The target is a hydrogenase maturation protease from Limimaricola sp., possibly just one domain of it: MAATLAPDALILGIGNTLLQDDGIGVHLARALEAAPGGLRLRVVDGGTVGLSLLNEIETALPLVALDAMEMEAPPGTVCLFTGAAMDRQLLGRKTTAHEVALADLMQAASFAGRLPTRRALLAVQPAQTTWGLAPTADVAAAMPQALQLVLDKVREWRDGA

The starting design is a 63-residue minibinder: SLLRIEVGDEDGSLIAYVNEAPIGSVPEFAESLAHREAAGPGASDAEIQRREDRATTRVERVQ

Structure prediction before any mutation:
Amino acid sequence: MAATLAPDALILGIGNTLLQDDGIGVHLARALEAAPGGLRLRVVDGGTVGLSLLNEIETALPLVALDAMEMEAPPGTVCLFTGAAMDRQLLGRKTTAHEVALADLMQAASFAGRLPTRRALLAVQPAQTTWGLAPTADVAAAMPQALQLVLDKVREWRDGA
Amino acid sequence: SLLRIEVGDEDGSLIAYVNEAPIGSVPEFAESLAHREAAGPGASDAEIQRREDRATTRVERVQ
Repeated sequence: MAATLAPDALILGIGNTLLQDDGIGVHLARALEAAPGGLRLRVVDGGTVGLSLLNEIETALPLVALDAMEMEAPPGTVCLFTGAAMDRQLLGRKTTAHEVALADLMQAASFAGRLPTRRALLAVQPAQTTWGLAPTADVAAAMPQALQLVLDKVREWRDGA
Repeated sequence: SLLRIEVGDEDGSLIAYVNEAPIGSVPEFAESLAHREAAGPGASDAEIQRREDRATTRVERVQ
């Protein structure tokens, strides 16, 4: 019975899908769930931040959080912050409540000694975050590259590279 | 065209994909990303500079 295989990664889709590009993390998470590229992905919609999300993080699975982030870059810019780079971004200046909540949860996991050692933040620069159910064109066009970055990183972790 | 910019060292890294046309200077943009990767709460300017000096930066045109 040891053959119950653990997920290759926990994927946290973060943001509000009612606010155009602010929902990009959730849209990416849903796309990964639908097309996991041969990986075992545990996908969680992180729109409800709370103790259940902390419990997920504290399993210490390899973690990829997906979110919109103001990076003073062209709309649709995709950045993957790995390891200590992720930590520095979350502890720096934040512009949204869900970035603050994620940072708090990661700090809580760290204080408990349960911070995933393999961790990354996939951030997309938004164009607009007003009311709307779909990402703007530049952000939507960034999705294929963002998805590939996540899949490549998780595959790298699984394969031990 | 799409640029891939990679910055980092053994402790952490940043990989960015960005359209080249809206950025005015690729070297300056890559430098700003290196700073963002290195900067963190409580880090002194000297510590940030040491992280930037230690990091490798690669820029590739992806097509």

At the site, the binder's second strand pairs with a target strand through backbone hydrogen bonds to Val78, Leu80 and Thr82. The binder's first helix and nearby loops meet the target's Met71 and Pro74 and its helical stretch around Ala85, Arg88 and Gln89. All structures and effects on binding here come from computer prediction, not from the laboratory. Each trial makes one replacement in the template, the best design so far.

Binder Gly12, in the second strand, grazes the target's Thr82, Ala84 and Ala85. Is predicted binding preserved, improved or reduced by changing glycine 12 to glutamate?

Greatly reduced. The variant has no reliable placement on the target. There may be too little room here for a side chain.

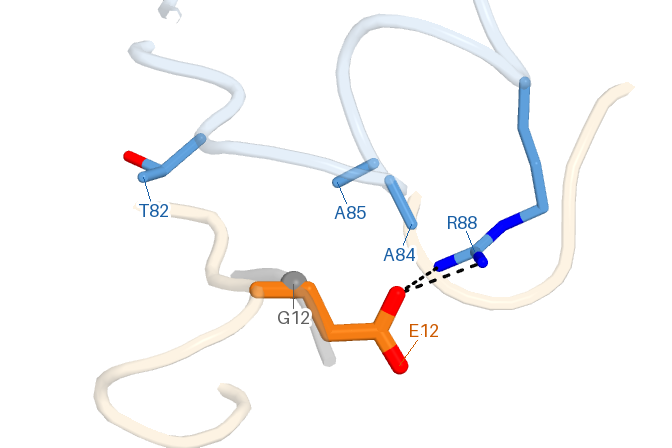
Glycine 12 to glutamate near the target's Thr82, Ala84, Ala85 and Arg88, with the old side chain gray, the new one orange and target residues blue. Here and below, any dashes link polar atoms that lie close in one sampled model; some don't hold up in repeat predictions, and the text doesn't count them.

Binder Ala39, in a loop, lightly touches the target's Arg88. Is predicted binding impaired by changing alanine 39 to serine?

Not at all; it is enhanced, and Ser39 enters the template. Serine brushes the target's Gln89 as well as Arg88. A small polar group may suit these polar neighbors, though such faint contacts explain little.

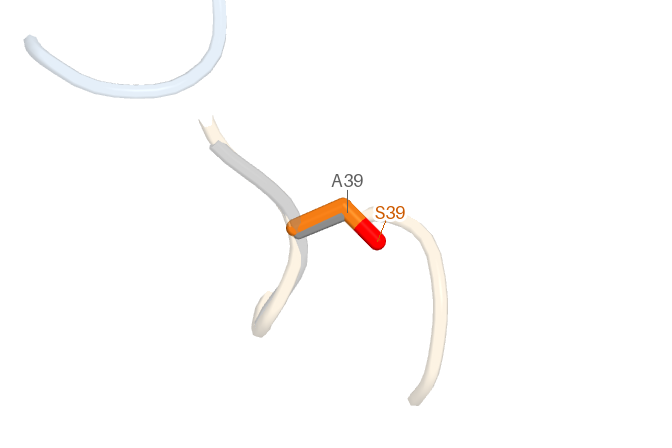
Alanine 39 to serine, with no target residue close enough to draw.

Binder Leu2, in the first strand, just reaches the target's Gln145. After changing leucine 2 to glutamine, how does the binder compare with the template?

It is predicted to bind far worse, with no dependable pose. So faint a contact hardly accounts for this; perhaps the nonpolar leucine supports the binder's own fold.

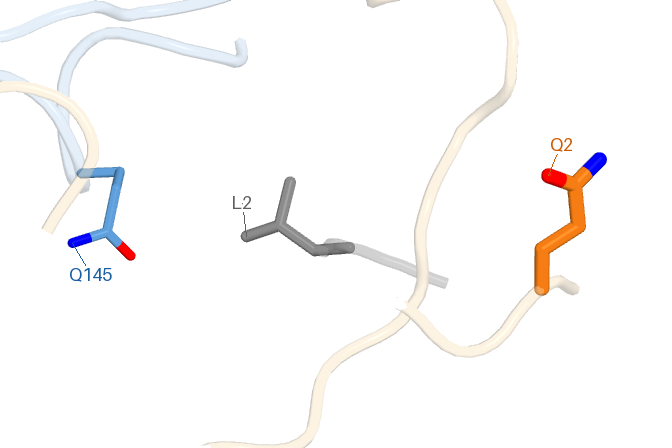
Leucine 2 to glutamine, laid onto the template's pose beside the target's Gln145.

Binder Gly40, in a loop, skims the target's Arg88. Does changing glycine 40 to methionine preserve, improve or reduce modelled binding?

It reduces it sharply, and the binder's position becomes uncertain. Glycine allows backbone turns that other residues resist, and the loop may need one here.

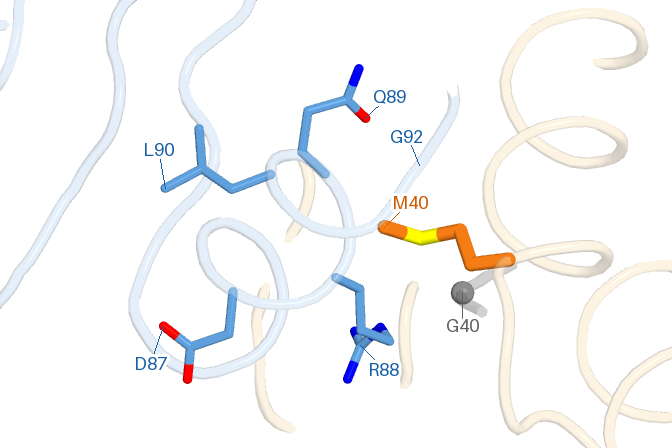
Glycine 40 to methionine near the target's Asp87, Arg88, Gln89, Leu90 and Gly92.

Binder Val7, in the first strand, has no lasting contact with the target. Is computed binding impaired by changing valine 7 to isoleucine?

No, it is enhanced, and Ile7 joins Ser39 in the template. Isoleucine also stays clear of the target. Elsewhere, binder Asp11 now rests against the target's Ala84 and forms a salt bridge with its Arg88, while binder Arg36 leaves the target's Phe81. The effect seems indirect, perhaps through fuller packing within the binder.

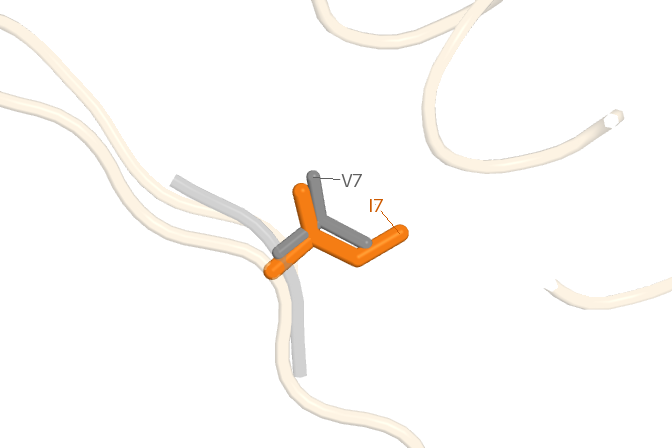
Valine 7 to isoleucine, with no target residue within drawing range.

Binder Pro22, in a loop, lies against the target's Pro74. How does the binder compare with the template after changing proline 22 to arginine?

Its expected binding is much weaker, and no convincing pose emerges. A flexible, charged chain probably offers neither the loop stiffness nor the compact nonpolar surface of proline.

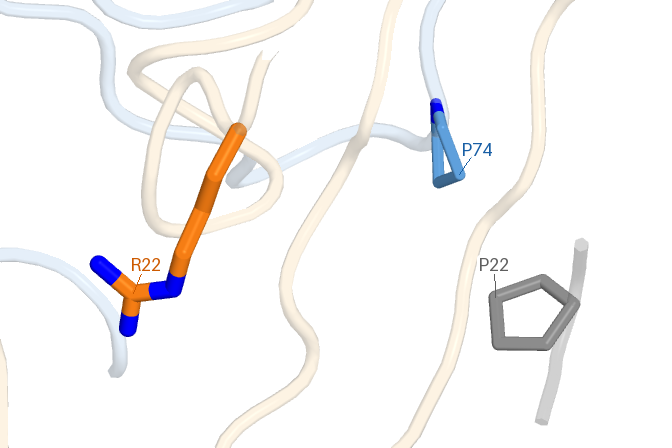
Proline 22 to arginine, overlaid on the template's pose next to the target's Pro74.

Binder Arg36, in the first helix, packs against the target's Met71 and Gln89 and hydrogen-bonds to Gln89 and the backbone of Glu70. Is predicted binding preserved, improved or reduced by changing arginine 36 to alanine?

Reduced. Alanine makes no steady contact, and binder Asp11 loses the Ala84 packing and Arg88 salt bridge it had gained. Arginine's reach and hydrogen-bonding tip appear to matter.

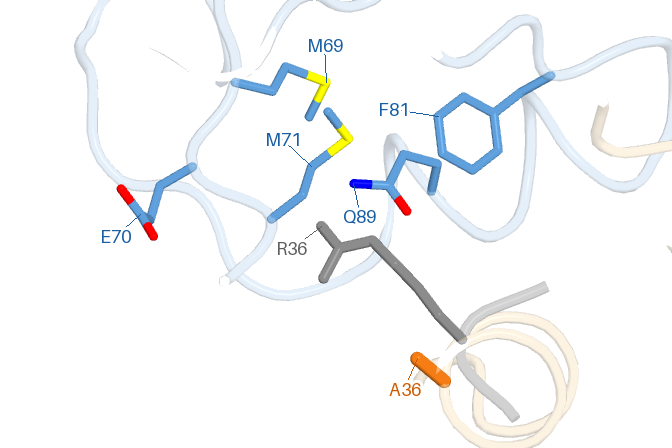
Arginine 36 to alanine near the target's Met69, Glu70, Met71, Phe81 and Gln89.

Binder Ala16, in the second strand, sits lightly against the target's Val78 and Cys79. Is modelled binding impaired by changing alanine 16 to leucine?

Yes, severely. Leucine packs against the target's Thr77 and Cys79, but binder Phe29 leaves the target's Ala73, and Asp11 loses its recently gained contacts. The larger side chain may disturb the fit around the paired strands.

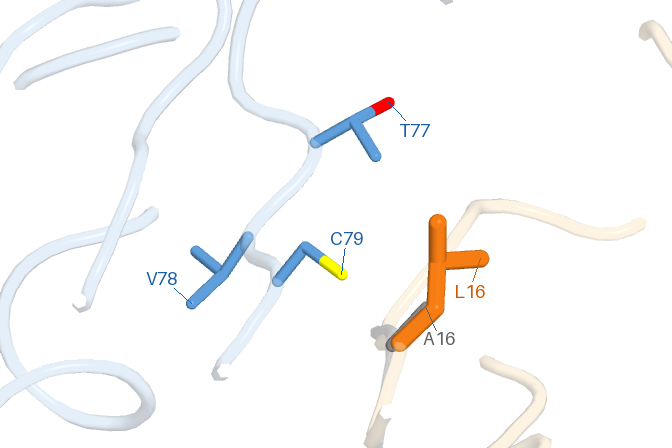
Alanine 16 to leucine beside the target's Thr77, Val78 and Cys79.

Binder Gly12 still barely meets the target's Thr82, Ala84 and Ala85. After changing glycine 12 to serine, how does the binder compare with the template?

It is predicted to bind worse. Serine packs against Ala84 and Ala85 and hydrogen-bonds to the target's Arg88, but neighboring Asp11 loses its salt bridge, its packing and even its backbone bond to Ala84. Serine costs less than glutamate did, which fits a cramped position.

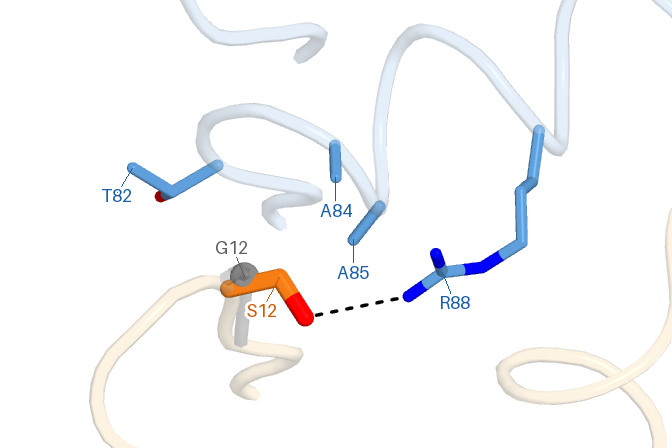
Glycine 12 to serine among the target's Thr82, Ala84, Ala85 and Arg88.

Binder Leu14, in the second strand, rests on the target's Cys79 and Phe81. Does changing leucine 14 to phenylalanine preserve, improve or reduce expected binding?

It reduces it greatly. The ring keeps Phe81 but loses Cys79. Binder Arg36 drops its backbone hydrogen bond with the target's Gln89, and Asp11 its packing and salt bridge. Both residues are nonpolar, so shape is the likely problem.

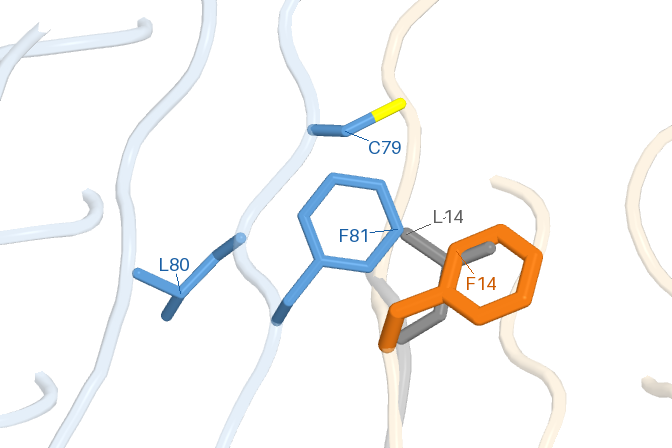
Leucine 14 to phenylalanine by the target's Cys79, Leu80 and Phe81.

Binder Ala16 remains in light contact with the target's Val78 and Cys79. Is predicted binding impaired by changing alanine 16 to glutamate?

Yes, heavily. The binder shifts, and Glu16 forms a backbone bond with the target's Leu80 and a salt bridge with its Lys153. Binder Val18 leaves the target's Pro74, and Asp11 loses its packing and salt bridge. As with leucine, the original arrangement seems to lack room for a larger residue.

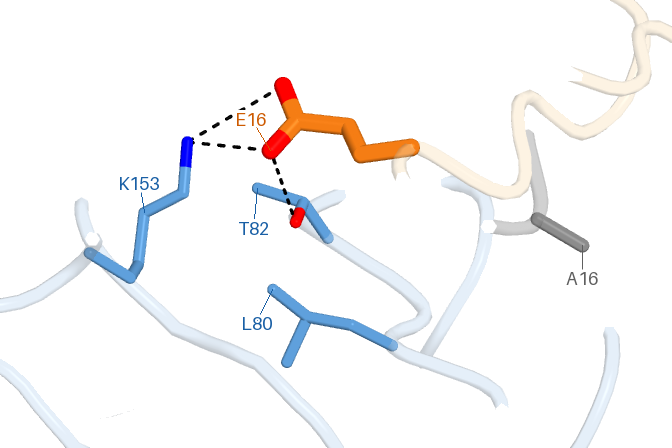
Alanine 16 to glutamate, with the old binder laid onto the new pose near the target's Leu80, Thr82 and Lys153.

Binder Arg36 contacts the target's Glu70, Met71 and Gln89. How does the binder compare with the template after changing arginine 36 to tryptophan?

Its computed binding is far weaker. Tryptophan packs against the target's Glu70, Met71, Glu72 and Arg93 and still hydrogen-bonds to Gln89, but the backbone bonds with Glu70 and Gln89 disappear, as do Asp11's packing and salt bridge. Bulk apparently cannot stand in for arginine's flexible, polar reach.

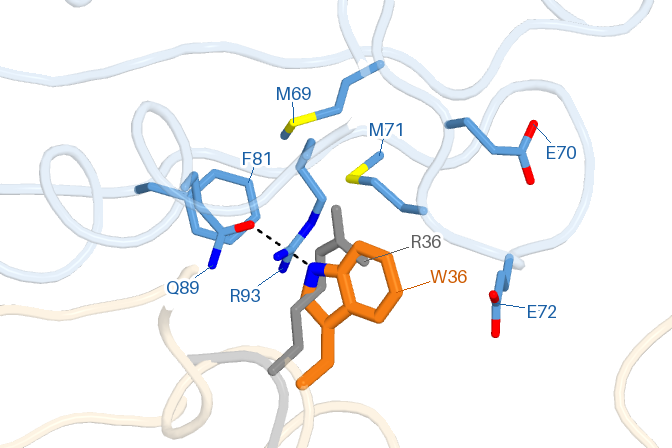
Arginine 36 to tryptophan near the target's Met69, Glu70, Met71, Glu72, Phe81, Gln89 and Arg93.

Binder Arg51, in the second helix, packs against the target's Arg88 despite their like charges. Is modelled binding preserved, improved or reduced by changing arginine 51 to glycine?

Reduced. Glycine has no steady contact, and Asp11 loses its packing and salt bridge, although binder Arg36 regains the target's Phe81. The lost packing may outweigh any relief from repulsion, and glycine also tends to loosen helices.

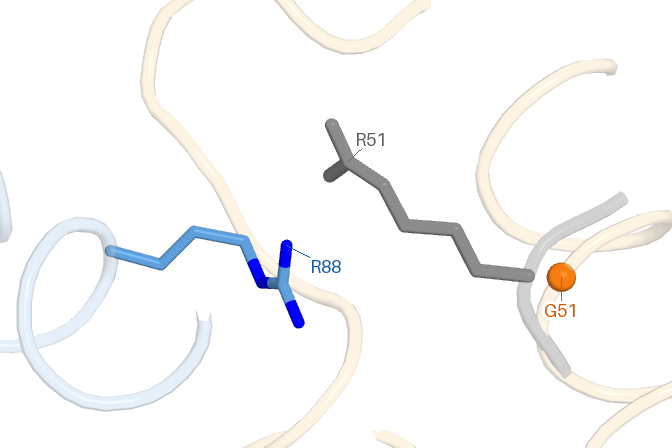
Arginine 51 to glycine opposite the target's Arg88.

Binder Val18, in the second strand, packs against the target's Pro74 and Thr77. Is expected binding impaired by changing valine 18 to histidine?

Yes, greatly, and the complex cannot be placed with confidence. A polar ring probably fits this patch less well than compact, strand-favoring valine.

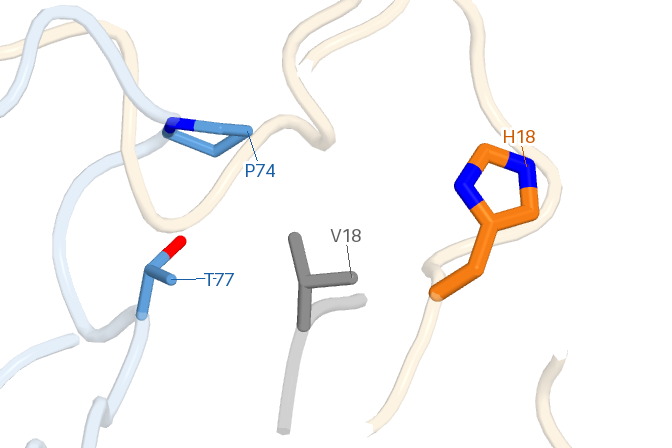
Valine 18 to histidine, set onto the template's pose by the target's Pro74 and Thr77.

Binder Ile15 pairs its backbone with the target's Leu80 and leans on its Leu149. After changing isoleucine 15 to leucine, how does the binder compare with the template?

It is predicted to bind much worse, with no trustworthy pose. The two residues are isomers, but isoleucine branches nearer the backbone, which favors strands and may help hold this pairing.

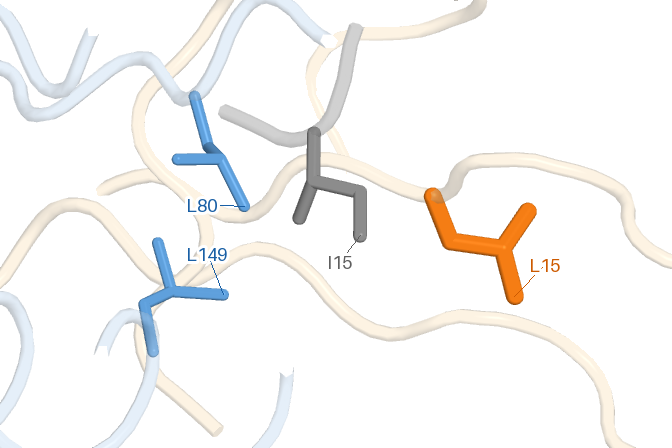
Isoleucine 15 to leucine, placed on the template's pose near the target's Leu80 and Leu149.

Binder Glu37, in the first helix, packs against the target's Ala85 and has a salt bridge and a backbone hydrogen bond with its Arg88. Does changing glutamate 37 to phenylalanine preserve, improve or reduce predicted binding?

It improves it, and Phe37 enters the template. The Ala85 packing and backbone bond remain without the salt bridge. Binder Arg36 regains the target's Phe81 but releases Glu70, and Asp11 loses its packing and salt bridge, so those cannot be essential. A nonpolar ring may cover Ala85 better than a charged group does.

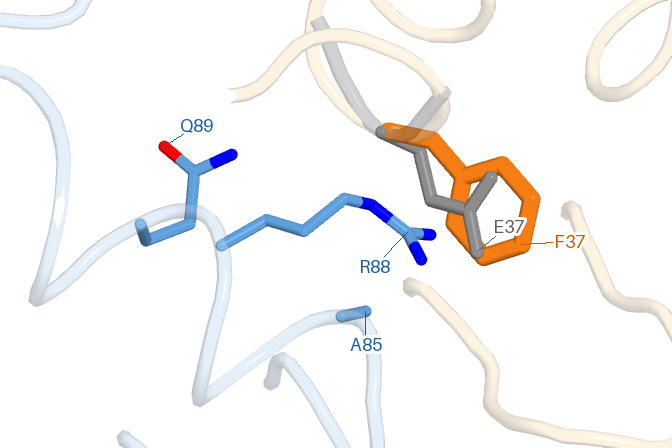
Glutamate 37 to phenylalanine beside the target's Ala85, Arg88 and Gln89.

Binder Arg51 still lies against the target's similarly charged Arg88. Is computed binding impaired by changing arginine 51 to glutamine?

Yes, it is impaired. Glutamine only grazes Arg88. Since it suits helices well, lost packing is the likelier cause shared with the glycine trial.

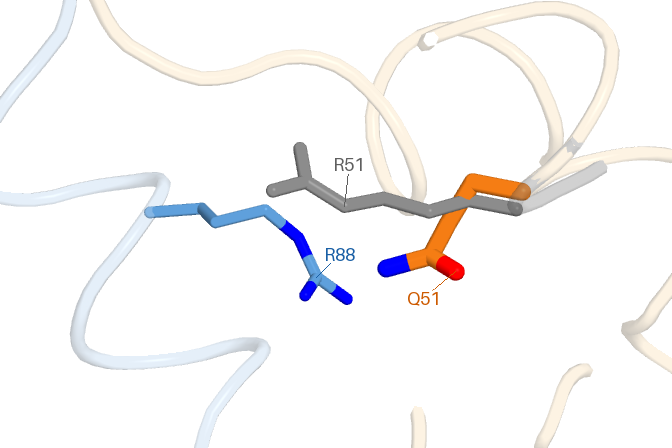
Arginine 51 to glutamine facing the target's Arg88.

The best design carries Ile7, Phe37 and Ser39. It has a confidently modelled interface and is predicted to bind far better than the start: SLLRIEIGDEDGSLIAYVNEAPIGSVPEFAESLAHRFASGPGASDAEIQRREDRATTRVERVQ

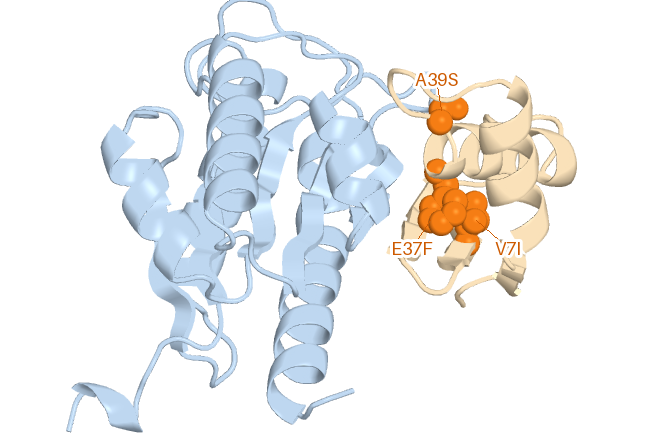
The final complex, with the target pale blue, the binder pale orange and the side chains that differ from the start as orange spheres.

For this target, the predictions favor a closely fitted strand, with binder Asp11, Ser13, Ile15 and Tyr17 bonding to the target's backbone at Ala84, Thr82, Leu80 and Val78. Along it they prefer glycine at 12, alanine at 16, and the particular nonpolar shapes of Leu14, Ile15 and Val18. Binder Val18, Pro22, Ile23 and Phe29 give the target's Pro74 a nonpolar cover.

On the helical side, they favor long, polar Arg36 against the target's Met71, Phe81 and Gln89, aromatic Phe37 over its Ala85, and Arg51 alongside its Arg88. They also prefer Ser39 and Gly40 in the loop, and nonpolar Leu2 and Ile7 in the first strand. They disfavor enlarging positions 12, 16 or 40, putting polar groups against Pro74, and replacing either arginine. Extra contacts or a new salt bridge do not appear to repay a disturbed fit.